Engineer: What surface does the binder cover on this target, a YbgC/FadM family acyl-CoA thioesterase from Pseudomonadota?

The target sequence is: MRVRVYYEDTDAGGIVYYANYLRFFERARTDWLRAMGLNHRELASTEGLGLVVRDCAVRYLRPARLDDLLSVEVGLADPAADVGRASLRFAQRALLADESSGGGEVVLATGSVRVACIHQASGRPASLPGALLARLSEQIPAHSGADGTTPDGTARQQ

The starting 66-residue minibinder is: MSEKDQVRWSVSVSDEEGTLTAPLAVANEYLASLSDEEFDRMLRDFADIFADFAREVVAKILLRKR

Analyst: It covers a strand edge, a neighbouring helix and nearby loops. The binder's second strand pairs with target Val58 and Tyr60, both its helices meet target Tyr18, and the end of its second helix reaches the target loop around Gly123. All structures and binding effects here are computed with a model, not measured.

Engineer: What does Val26 to Met do, on the binder's second strand?

Analyst: The mutant is predicted to bind more weakly than the start. Val26 only grazes target Tyr60, and with methionine the complex has no reliable placement. Losing a branched side chain that favors strands may be the cost, but the contacts don't settle it. The start remains the running best.

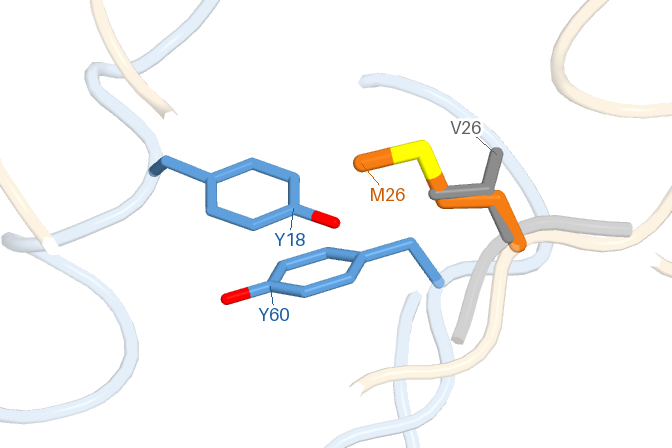
Binder Val26 to Met near target Tyr18 and Tyr60, with the old side chain gray, the new one orange and target residues blue. Only one of the repeated predictions is pictured each time, with dashes for its possible hydrogen bonds; the text follows the consensus of the predictions, so the two can differ.

Engineer: And Leu24 to Phe, on the same strand?

Analyst: Predicted affinity falls sharply. Leu24 rests against target Val58 and Tyr60, whereas the mutant has no convincing bound arrangement. The space probably suits leucine but not a larger, rigid ring, so Leu24 stays.

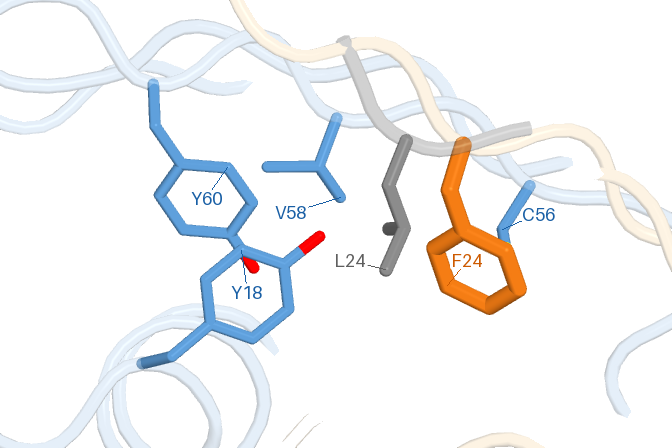
Binder Leu24 to Phe, with target Tyr18, Cys56, Val58 and Tyr60.

Engineer: What about Tyr30 to Phe, in the binder's first helix?

Analyst: That is expected to hurt. Tyr30 hydrogen-bonds to target Tyr18 and lies against it, Leu61, Arg62 and Pro63. Phenylalanine lacks the hydroxyl, and the mutant's placement is uncertain. This position may prefer a side chain with a polar end, though that needn't mean this particular bond is essential. Tyr30 is kept.

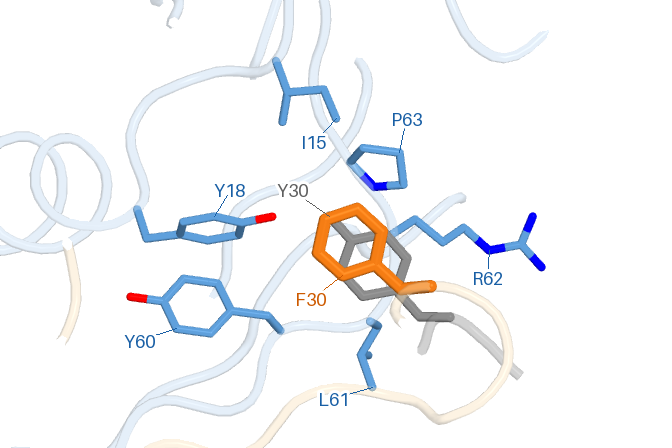
Binder Tyr30 to Phe among target Tyr18, Leu61, Arg62 and Pro63.

Engineer: How does Lys60 to Leu fare, in the binder's second helix?

Analyst: It is predicted to bind far more tightly and becomes the running best. The lysine hardly reaches target Val52, while leucine sits against target Gly123. Binder Arg64 now also meets Gly123 and hydrogen-bonds to its backbone, and binder Ala27 picks up target Leu61. Glycine leaves its backbone accessible, so a compact nonpolar neighbour plausibly helps the helix settle against this loop.

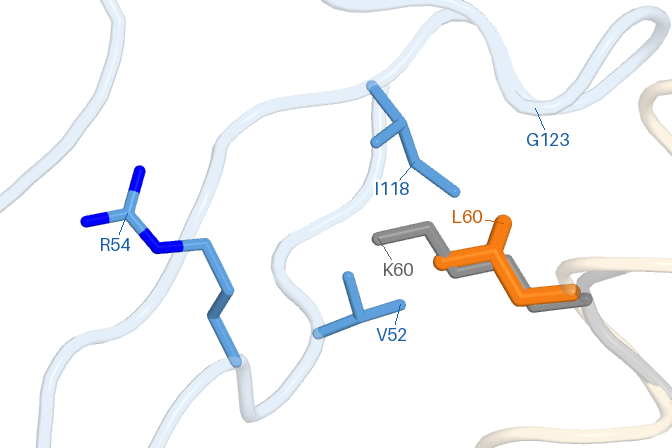
Binder Lys60 to Leu, with target Val52, Arg54, Ile118 and Gly123.

Engineer: What happens with Met42 to Ile, earlier in that helix?

Analyst: Predicted affinity decreases greatly, so Met42 stays. Methionine leans on target Tyr18, and with isoleucine no dependable complex emerges. A flexible, unbranched chain may fit around that ring in a way the shorter, branched one cannot.

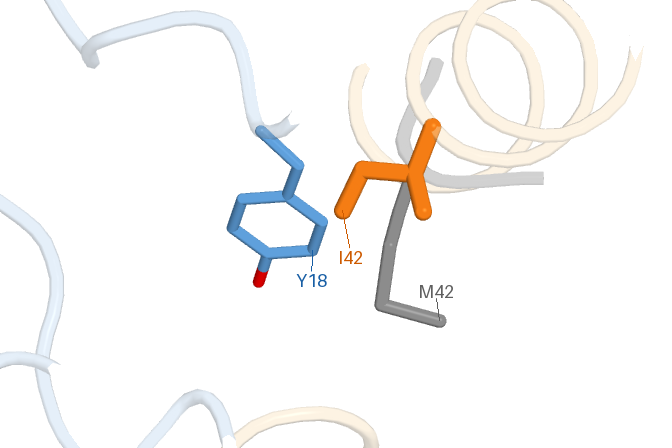
Binder Met42 to Ile beside target Tyr18.

Engineer: And Leu63 to Tyr, near the binder's C-terminus?

Analyst: This mutation is predicted to weaken binding substantially and is dropped. Leu63 nestles against target Ser122 and Gly123, but the tyrosine mutant can't be placed with confidence. A long aromatic side chain may be too bulky so close to the loop.

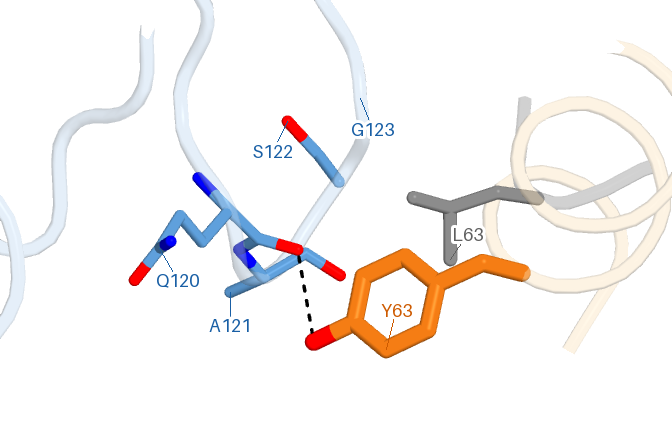
Binder Leu63 to Tyr by target Gln120, Ala121, Ser122 and Gly123.

Engineer: What about Phe46 to Asp, in the binder's second helix?

Analyst: Predicted affinity falls steeply. Phe46 contacts the rings of target Tyr18 and Tyr60, and the mutant's binding geometry is unresolved. Aspartate removes nonpolar surface and would probably bury a charge with no partner. The running best is unchanged.

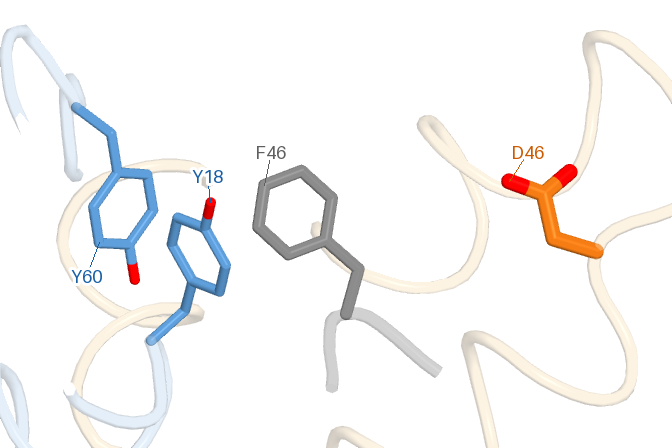
Binder Phe46 to Asp, overlaid on the earlier design's pose, with target Tyr18 and Tyr60.

Engineer: And Phe46 to Tyr?

Analyst: It too is predicted to bind much more weakly, and Phe46 stays. The ring that met target Tyr18 and Tyr60 is still present, yet there is no trustworthy bound structure. Only a hydroxyl is added, which suggests a snug environment that tolerates polar groups poorly.

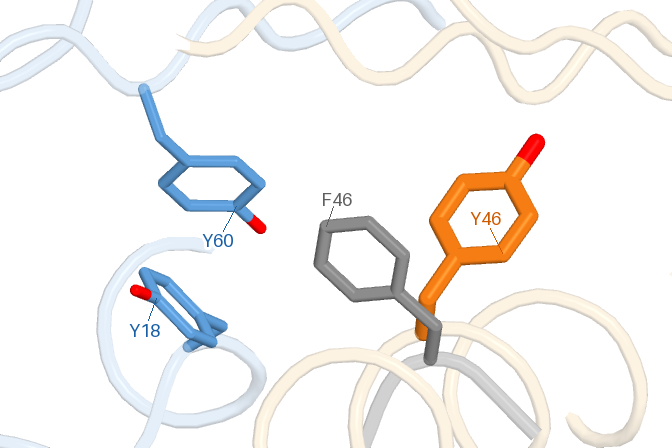
Binder Phe46 to Tyr beside target Tyr18 and Tyr60.

Engineer: What does Leu20 to Ser do, on the binder's second strand?

Analyst: Predicted affinity rises, making this the running best. Leucine merely brushes target Arg54, while serine hydrogen-bonds to that residue's backbone. Next door, the backbone of binder Thr21 gains hydrogen bonds to target Asp55 and Cys56, and farther off binder Leu63 reaches target Ala121. A small polar side chain seems to let the strands pair over a longer stretch.

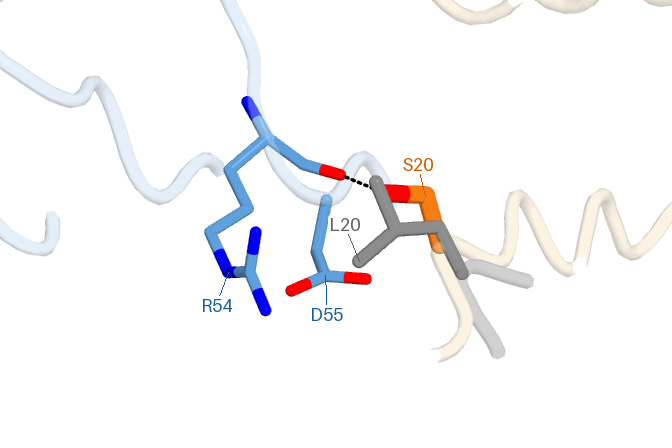
Binder Leu20 to Ser, with target Arg54 and Asp55.

Engineer: How about Asp45 to Gln, in the binder's second helix?

Analyst: That is predicted to strengthen binding and is carried forward. Glutamine keeps the aspartate's contacts with target Tyr17 and Tyr18, including the hydrogen bond to the Tyr18 backbone, and adds a hydrogen bond to target Asp11. Binder Ala27 loses touch with target Leu61. Replacing a negative charge near Asp11 with a neutral donor likely outweighs that loss.

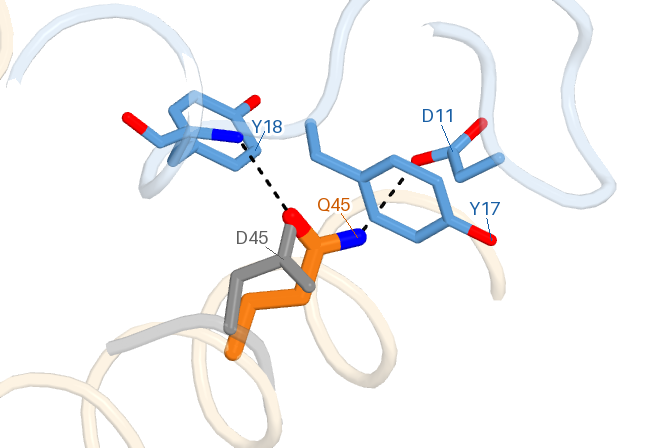
Binder Asp45 to Gln among target Asp11, Tyr17 and Tyr18.

Engineer: And Ala25 to Trp, on the binder's second strand?

Analyst: Predicted affinity decreases, so Ala25 stays. Either residue pairs through its backbone with target Val58 and Tyr60 and touches Arg59, and binder Ala27 even regains target Leu61. The contacts don't explain the decline, though the large ring finds no new partner.

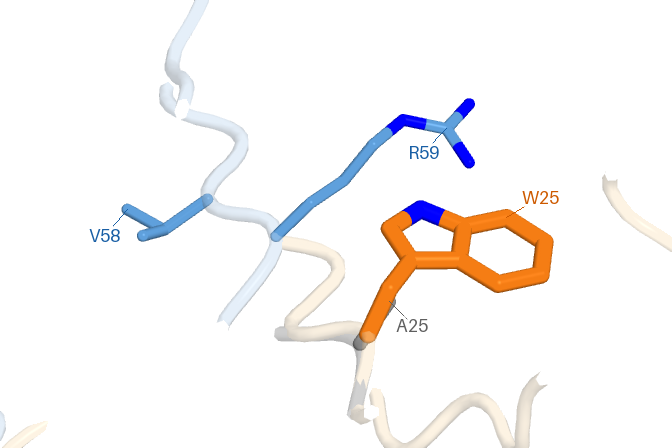
Binder Ala25 to Trp, with target Val58 and Arg59.

Engineer: What about Glu3 to Gln, in the binder's opening loop?

Analyst: Predicted affinity is about the same. In the running best, Glu3 forms a salt bridge with target Arg59, whereas glutamine makes no lasting contact. That bridge may be worth little, as is common where water competes for the charges. The mutation isn't adopted.

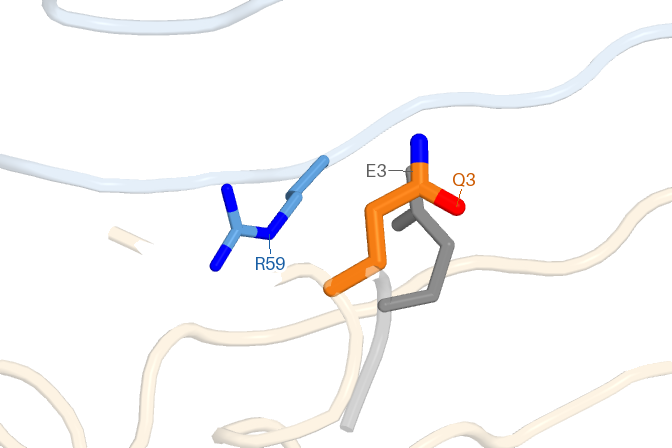
Binder Glu3 to Gln near target Arg59.

Engineer: How does Pro23 to Ser fare, on the binder's second strand?

Analyst: It is expected to help, and it joins the running best. Serine retains the contact with target Ala57 and the backbone pairing with Val58, and it also pairs with Cys56. Proline has no backbone NH to donate, so restoring one probably fills a gap in the ladder of hydrogen bonds. Binder Phe53 also comes against target Cys56, and binder Ala27 against target Leu61.

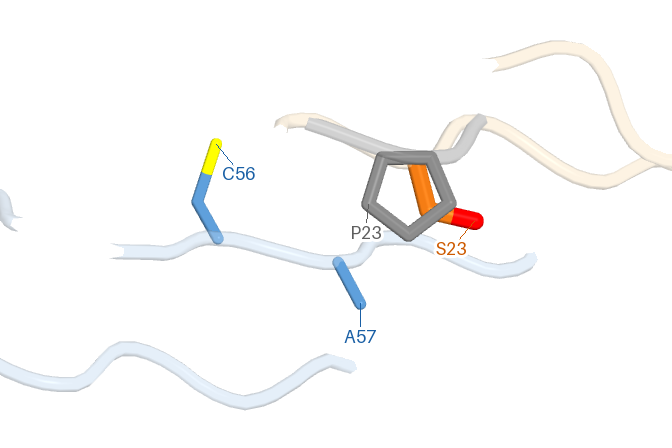
Binder Pro23 to Ser beside target Cys56 and Ala57.

Engineer: What does Tyr30 to Arg do, in the binder's first helix?

Analyst: Predicted binding is essentially unchanged, and Tyr30 stays. Arginine still lies along target Leu61 and Pro63 but gives up both the packing and the hydrogen bond with Tyr18. That bond therefore looks dispensable, at least in this background. Tyrosine and arginine each combine a packing surface with a polar end, which may be what phenylalanine misses.

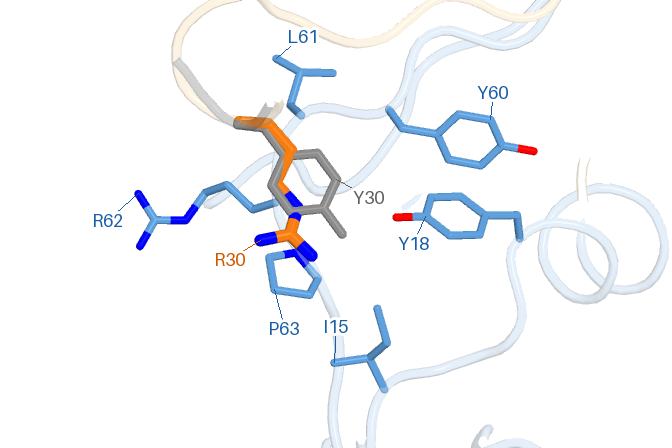
Binder Tyr30 to Arg among target Tyr18, Leu61, Arg62 and Pro63.

Engineer: And Thr21 to Ser, on the binder's second strand?

Analyst: Predicted affinity holds roughly level, so Thr21 remains. Serine preserves the backbone's hydrogen bonds to target Asp55 and Cys56 and adds a side-chain bond to Asp55. The backbone of binder Asp5 also bonds to target Arg59. These additions may do little more than replace bonds to water.

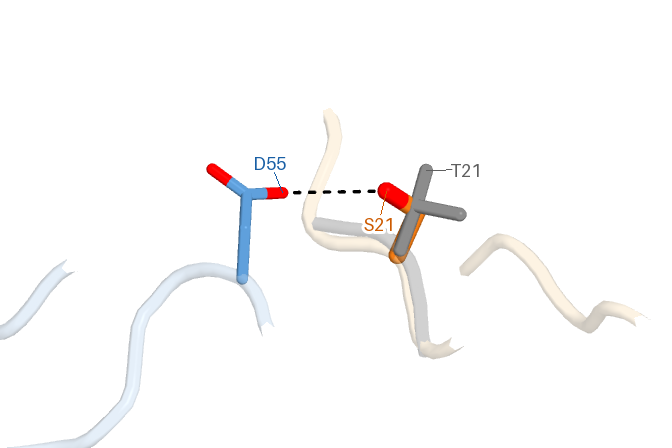
Binder Thr21 to Ser next to target Asp55.

Engineer: What about Phe46 to Met, in the binder's second helix?

Analyst: The mutant is predicted to bind about as tightly as the running best, which keeps Phe46. Methionine holds no persistent contact with the target, where phenylalanine meets Tyr18 and Tyr60. Taken with aspartate and tyrosine, this suggests that being nonpolar matters more here than being aromatic, perhaps partly for the binder's own packing.

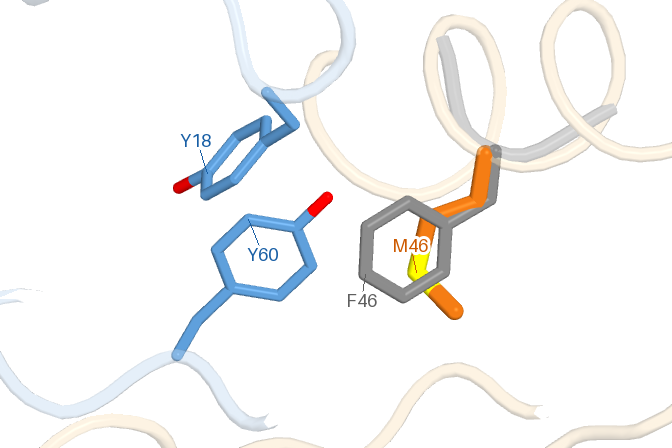
Binder Phe46 to Met, with target Tyr18 and Tyr60.

Engineer: Which design comes out best overall?

Analyst: The one combining Lys60 to Leu, Leu20 to Ser, Asp45 to Gln and Pro23 to Ser. It is predicted to bind far more tightly than the start, and its interface is modelled with confidence.

Its sequence is: MSEKDQVRWSVSVSDEEGTSTASLAVANEYLASLSDEEFDRMLRQFADIFADFAREVVALILLRKR

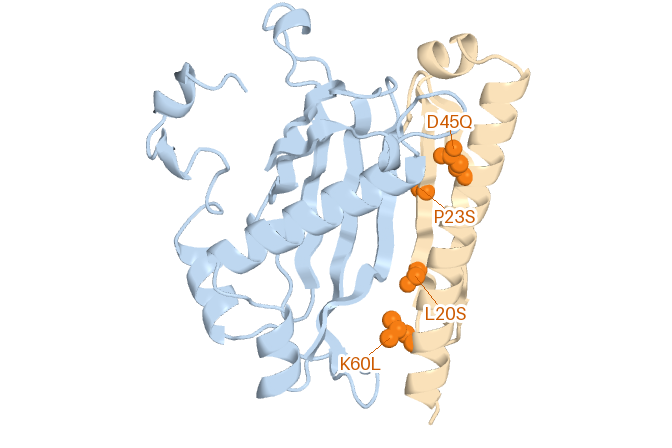
The whole final complex, with the target pale blue, the binder pale orange and side chains that differ from the start as orange spheres.

Engineer: So what does this target want from a binder?

Analyst: The predictions favor a binder strand running along the target from Arg54 to Tyr60. On the binder, that means a small polar residue at 20, an available backbone NH at 23, and modest side chains such as Leu24, Ala25 and Val26.

Around target Tyr18, they favor methionine at binder position 42, nonpolar phenylalanine or methionine at 46, and tyrosine or arginine at 30. A neutral donor at binder position 45 suits target Asp11, and leucines at binder positions 60 and 63 suit the loop around target Gly123.

They argue against proline at binder position 23, extra bulk at 24 through 26 or at 63, phenylalanine at 30, isoleucine at 42, and charged or hydroxyl-bearing side chains at 46.